# Substitutions in an antibody Fv designed against IbaG/YrbA

The target is the acid stress-induced BolA-like protein IbaG/YrbA from Actinomycetota.

Target sequence: MATSEELKQRIETAIPGSSAQVTGDDGHHFEAVVVAPQFEGMSRIAQHRLVYDVFEGELGGRIHALSLQTKAPARTSS

Starting design: VH: EVQLQQSGPELEKPGASVKISCKASGYSFDDVYMNWVKQSNGKSLEWIGNIFPEIGRTSYNQKFKGRATLTVDKSSSTAYMQLKSLTSEDSAVYYCARTELGRSRLNYWGQGTTLTVSS VL: DIQMTQSPASLSASVGETVTITCRASKNTYGRVAWYQQKQGKSPQLLVYNASKLAEGVPSRFSGSGSGTQFSLKINSLQPEDFGSYYCQHTPILSQTFGGGTKLEIK

Backbone model:
């Protein structure tokens, strides 16, 4: 059974320097907000693919659904 | 058809540097990672690192950090691996191999480049 | 970093035999394991990904299995073209590790 804490730890381990906030109290439908420096310059599709790579082979099975919001770290310029 | 064509064999002295190229064709250079793999004595495989060519972001095996440098020239669809401060332990065959983003496996490989380091 | 321990290091077998090669990880891989074949003088070629899924064009006599830390590649009814070297790999995109390899030789 997957848990939000497991998914958070796997994302943060697989993508060094990232921060993941994962919710999914039913153990089936998870949502994750992932902030990672690796996302800077990547398209949103590529950012999502990088996160989904952590769980490839498990999506639609052990992890029934995972929706993503991905962000590069906030910039200091305006 | 996906093809990865590597530069030819290299012969170098200890302490020198070498730069090996890998030219990609038959697919978009975007949305893939280019990986580099060392094969020692025709046997052991070691992942050196990879590069995301769209933005030049690299990841390295700690063993090679500081000695290996991965770069890309997007206009020629060519990836490069530079290895400096060569020793005889760097004598090996070096492969480039691609991974599609989100599909972690090395599904296309170059033909390999033999590096010989001898005094 | 995860360690991948592959066994045996070498194996002799005859055409028509069934062989199994194993790979053990030092930590849970979550099934993120691939297998490669390398024929003499050639580049490695992908056989299996995500522990058990065959790559396109790979004959069904190859199969992968396992979970967690224990993985196997099975080759049923060996053919002459199957002799060569085999490698397992822990596959995460940002940190990858190969097993030590298994040389499969004709008896």

All structures here are predicted, and every binding outcome is computed from their interfaces rather than measured.

## H:E54D

Carrying H:E54D, the binder forms a predicted interaction that roughly matches that of the starting design, which is retained. (H: and L: mark the binder's heavy and light chains, each numbered sequentially; target residues have no prefix.) Neither glutamate nor aspartate makes a lasting target contact at this CDR-H2 position, which probably explains why shortening the side chain matters little.

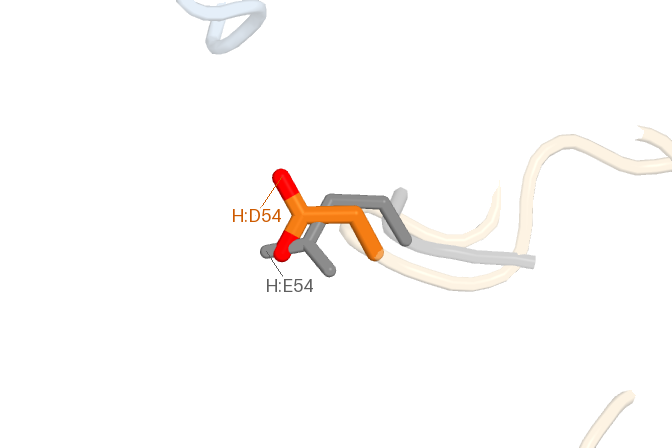
H:E54D, with the old side chain gray and the new one orange; target residues, blue in these close-ups, are too distant to appear here. Only one of the repeated predictions is pictured each time, with dashes for its possible hydrogen bonds; the text counts only contacts that most of the models share.

## L:I93P

The L:I93P variant loses a great deal of predicted affinity. In CDR-L3, isoleucine rests against D53 on a target helix, whereas proline meets A14 and L50. The salt bridge from L:R32 to E56 also disappears, although H:R103 gains one. Proline restricts the backbone and may bend the loop away from a better fit.

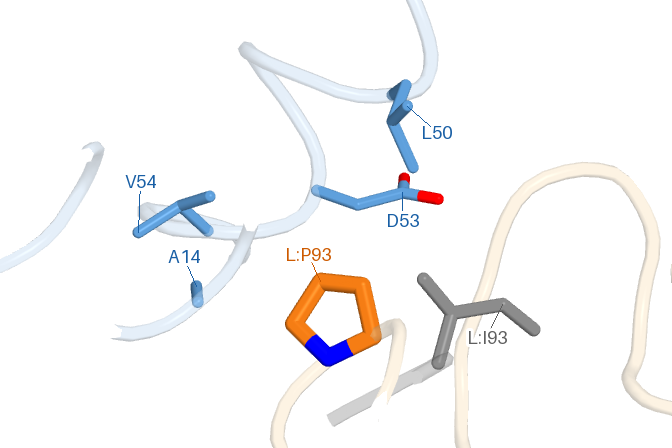
L:I93P with target residues A14, L50, D53 and V54.

## H:L101F

H:L101F seems to diminish affinity in the model. This CDR-H3 leucine spans the helical residues A46, R49 and L50, while phenylalanine keeps only R49. H:F52 picks up A46, but the flat ring appears to suit this patch less well than a branched aliphatic side chain.

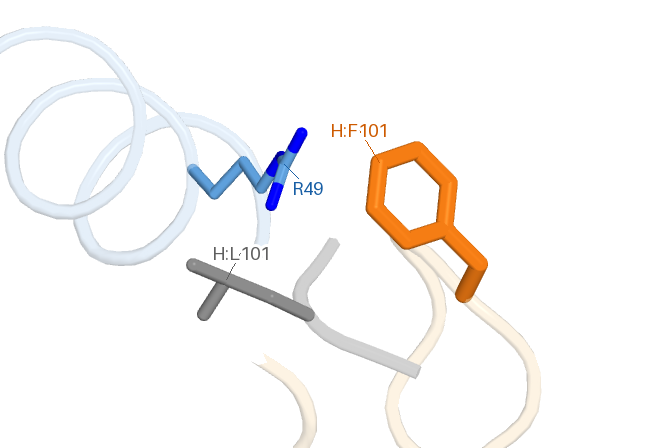
H:L101F beside target residue R49, with the earlier binder overlaid on the new pose.

## L:R32K

With L:R32K, the binder is expected to bind more tightly, and this candidate becomes the best design so far. The CDR-L1 arginine hydrogen-bonds to the backbone of D53 and V54 and forms salt bridges with D53 and E56. Lysine keeps only the D53 backbone bond and the E56 bridge. Meanwhile, the backbone of H:R103 gains a hydrogen bond to D53, and L:I93 loses its packing there. The smaller charged group may let CDR-H3 settle against D53, though lysine's own contacts do not explain the gain.

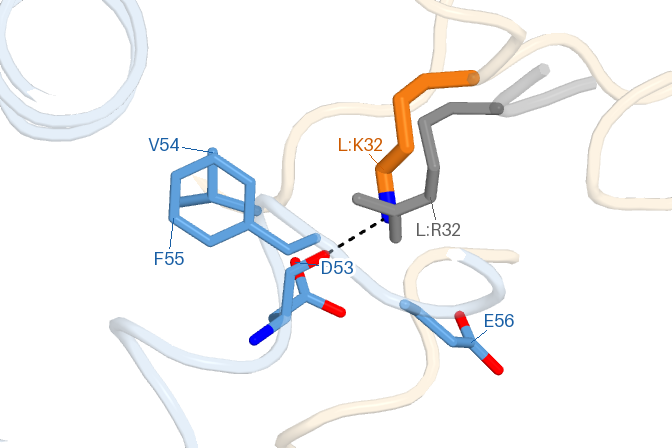
L:R32K with target residues D53, V54, F55 and E56.

## H:S104Q

Variant H:S104Q behaves in the model as a severely compromised binder relative to the L:R32K design. This CDR-H3 serine hydrogen-bonds to D53 through both its backbone and its hydroxyl. Glutamine's side chain also bonds to D53 and lies against it, but its backbone bonds to E56 instead. L:K32 loses its D53 bond, trades the E56 salt bridge for one with E58, and approaches the like-charged R10. The longer side chain probably displaces the surrounding polar network.

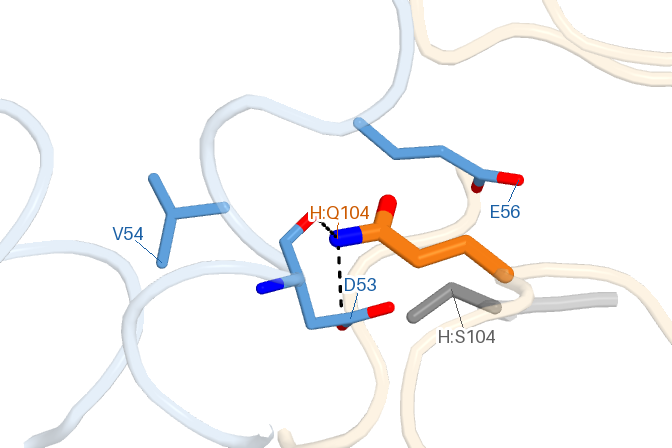
H:S104Q with target residues D53, V54 and E56.

## L:T29I

In the L:T29I variant, the computed bond with the target is stronger than in the best design so far, so the substitution is carried forward alongside L:R32K. Neither residue holds a target contact at this CDR-L1 position. Elsewhere, L:I93 returns to D53 and L:K32 gives up its salt bridge with E56. The benefit is presumably indirect, perhaps because the more hydrophobic isoleucine supports the light-chain loops from within.

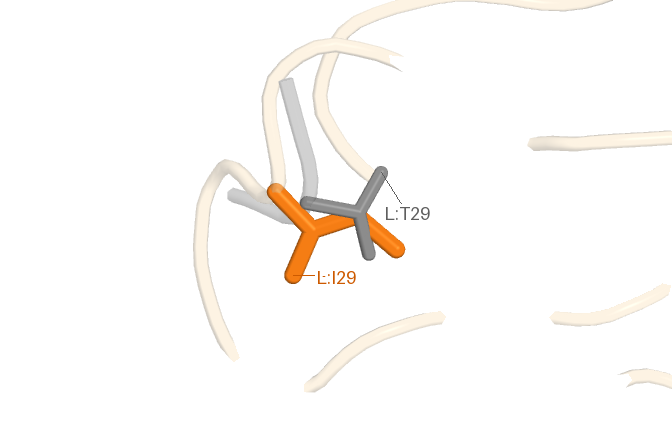
L:T29I, with no target residue near enough to show.

## H:G102Y

Carrying H:G102Y, the binder forms a far weaker predicted interaction than the L:T29I/L:R32K design does. The CDR-H3 glycine only grazes R49, D53 and E56. Tyrosine lies against R49 and hydrogen-bonds to it, but neighbouring H:L101 loses A46, R49 and L50. The new contacts seem to come at the cost of more valuable packing.

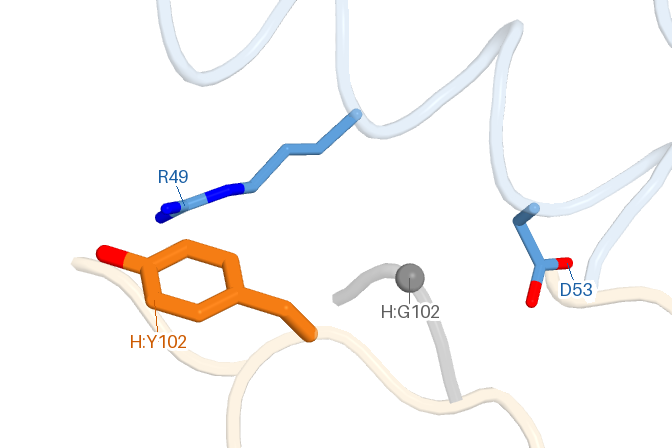
H:G102Y with target residues R49 and D53.

## H:S104L

The H:S104L variant suffers a large loss of modelled affinity. Leucine touches D53 but loses serine's hydrogen bonds to it, and its backbone bonds to E56. As with glutamine, L:K32 ends up near R10, and here H:D31 also loses a salt bridge with R49. A bulkier, nonpolar group is probably a poor replacement for a hydroxyl beside a carboxylate.

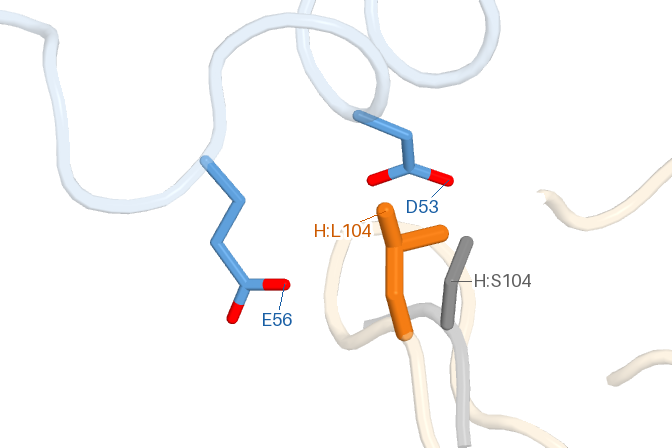
H:S104L with target residues D53 and E56.

## L:I93R

L:I93R seems to diminish predicted affinity sharply. In the best design so far, isoleucine sits against L50 and D53. With arginine, the binder cannot be placed reliably on the target, so there are no new contacts to interpret. Together with the proline result, this suggests a need for a hydrophobic side chain on an unconstrained backbone.

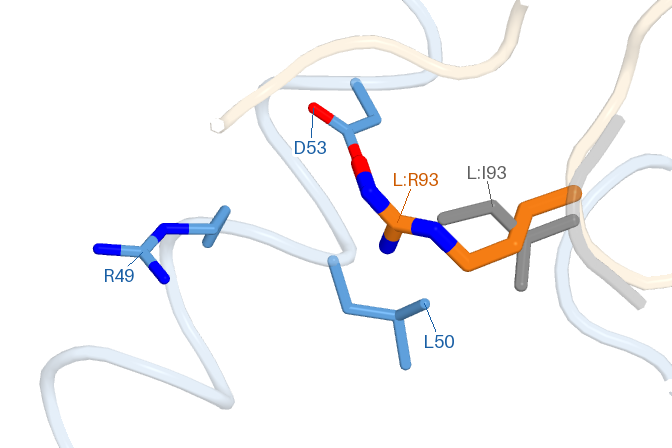
L:I93R with target residues R49, L50 and D53.

## H:Y33R

With H:Y33R, the binder is expected to bind much less tightly. Both side chains merely brush M42 and L50 from CDR-H1, so direct contacts reveal little. However, H:D31 loses its bridge to R49, and H:L101 leaves A46 and L50. The tyrosine ring may brace these binder residues in a way that a flexible, charged side chain cannot.

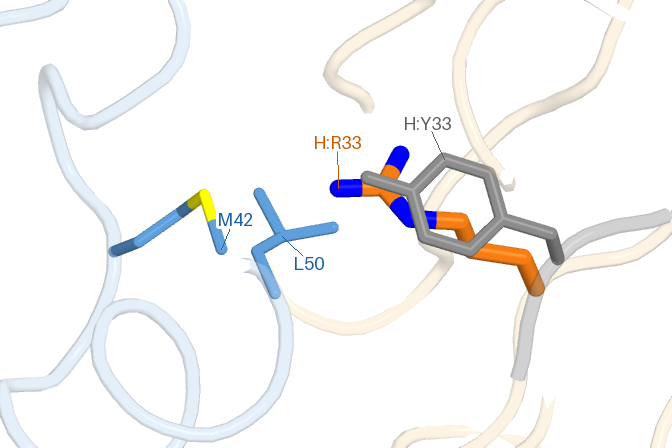
H:Y33R with target residues M42 and L50.

## L:K32V

Variant L:K32V is modelled as a greatly compromised binder. Lysine hydrogen-bonds to the backbone of D53 and E56 in the best design so far, and valine has neither the reach nor a side-chain donor to do so. That explanation is tentative, because the variant's position on the target is uncertain.

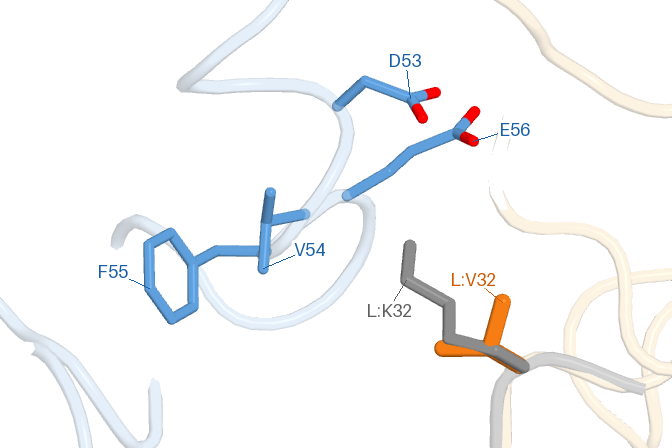
L:K32V overlaid on the earlier design's pose, with target residues D53, V54, F55 and E56.

## H:Y33G

In the H:Y33G variant, predicted binding is far weaker than in the best design so far. Glycine gives up the light contact with M42 and L50, while H:D31 loses R49, H:R57 loses its hydrogen bond to Q38, and L:I93 leaves D53. As with arginine, the effects spread beyond the substituted position, supporting a structural role for the ring.

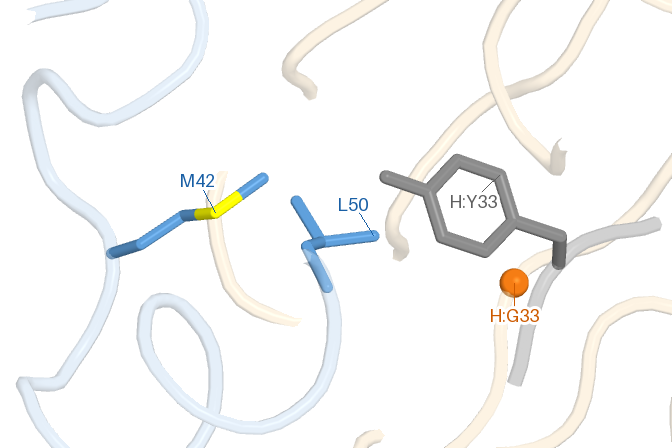
H:Y33G with target residues M42 and L50.

## H:G102R

Carrying H:G102R, the binder forms a much weaker computed interaction. Where glycine left space, arginine brings a positive charge close to R49. H:D31 loses its bridge to that residue, and H:L101 separates from A46 and R49. Repulsion probably adds to crowding, and new salt bridges from L:K32 to D53 and E56 do not compensate.

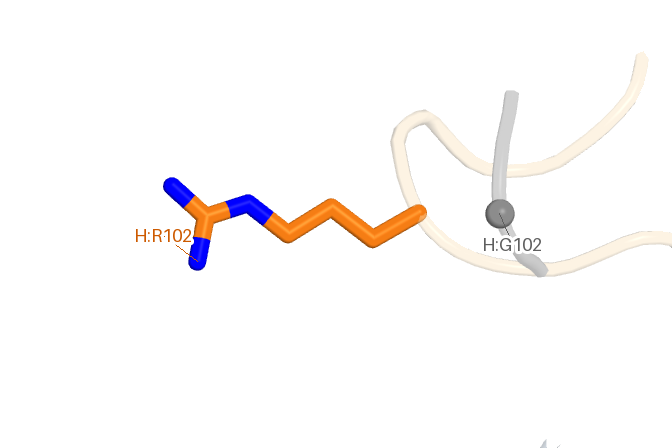
H:G102R, with the earlier binder overlaid on the new pose and no target residue near enough to show.

## H:G102H

The H:G102H variant loses predicted affinity, though less than the tyrosine and arginine candidates. Histidine rests on R49, while H:L101 loses A46 and L50 and the H:D31 salt bridge breaks. Each of these replacements disturbs H:L101, suggesting that glycine is useful because it leaves its neighbour room to pack.

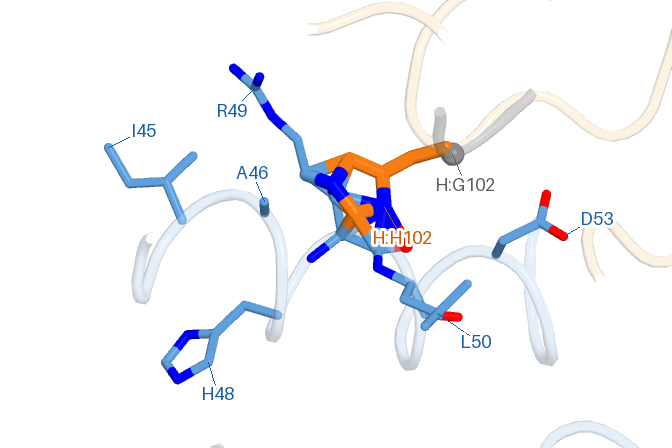
H:G102H with nearby target residues, including A46, R49, L50 and D53.

## H:R57Q

H:R57Q seems to leave modelled affinity essentially intact, and the best design so far keeps its arginine. That CDR-H2 residue lies against Q38 and hydrogen-bonds to the backbone of Q38 and E40. Glutamine preserves the Q38 interactions, so the positive charge and the E40 bond appear dispensable.

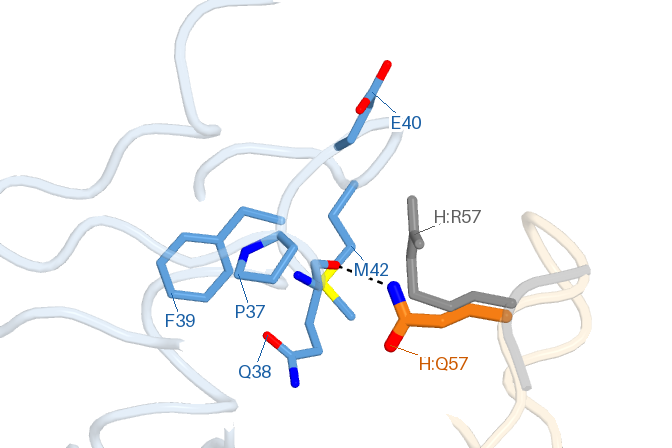
H:R57Q with target residues P37, Q38, F39, E40 and M42.

## H:S104H

With H:S104H, the binder is expected to bind far less tightly. Histidine presses against D53 and hydrogen-bonds to it, but the bond from serine's backbone is gone. H:D31 loses R49, H:L101 loses L50, and H:R57 loses its hydrogen bond to Q38. Glutamine, leucine and histidine all forfeit the backbone bond to D53, which suggests that small size matters here even when polarity is preserved.

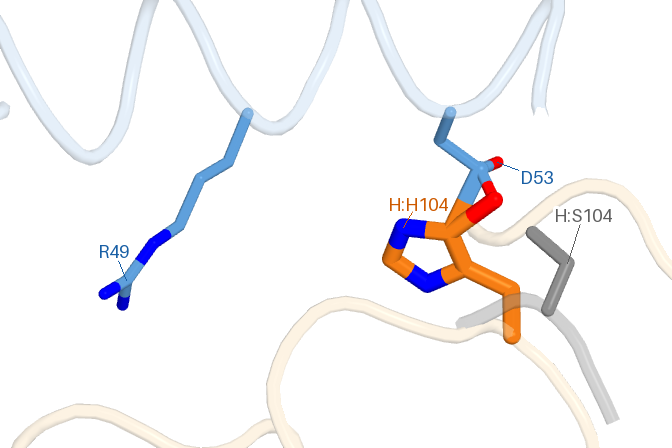
H:S104H with target residues R49 and D53.

## The resulting design

The best design overall carries L:T29I/L:R32K. It is predicted to bind more tightly than the starting design, and its interface is modelled with confidence.

Final design: VH: EVQLQQSGPELEKPGASVKISCKASGYSFDDVYMNWVKQSNGKSLEWIGNIFPEIGRTSYNQKFKGRATLTVDKSSSTAYMQLKSLTSEDSAVYYCARTELGRSRLNYWGQGTTLTVSS VL: DIQMTQSPASLSASVGETVTITCRASKNIYGKVAWYQQKQGKSPQLLVYNASKLAEGVPSRFSGSGSGTQFSLKINSLQPEDFGSYYCQHTPILSQTFGGGTKLEIK

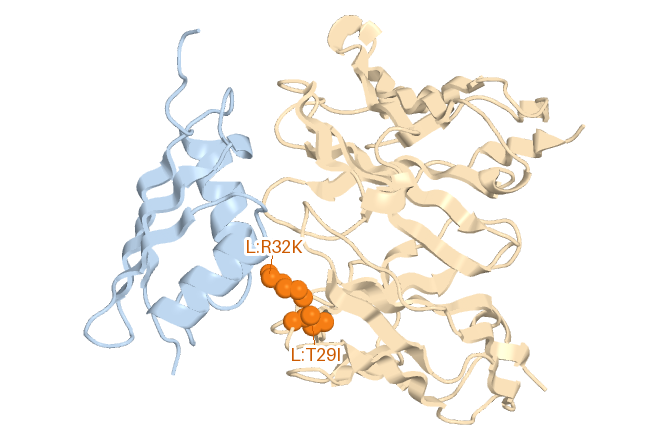
The final complex, with the target pale blue, the binder pale orange and the L:T29I/L:R32K side chains as orange spheres.

## What the target wants from a binder

The predictions favor a close fit of CDR-H3 along the helical surface from A46 to D53. This calls for a branched aliphatic side chain at H:L101, glycine at H:G102, and a small hydrogen-bonding residue at H:S104. Around them, H:D31 pairs with R49, H:R105 pairs with E56, and the hydrophobic L:I93 covers L50 and D53. Lysine at L:K32, which reaches the backbone of D53 and E56, is preferred to arginine and strongly preferred to valine.

The models also favor the aromatic H:Y33 and hydrophobic L:I29, probably as supports, since they make little or no target contact. H:E54 tolerates aspartate and H:R57 tolerates glutamine. Further packing comes from H:F52 on M42, H:I55 on G41, L:Y30 on E6 and R10, and L:L94 on I15 and P16, although these positions remain untested.

The predictions argue against added bulk at H:L101, H:G102 or H:S104, a positive charge beside R49, proline or arginine at L:I93, and removal of the H:Y33 ring. They favor preserving the existing packing and the hydrogen bonds to D53 over adding contacts with larger side chains.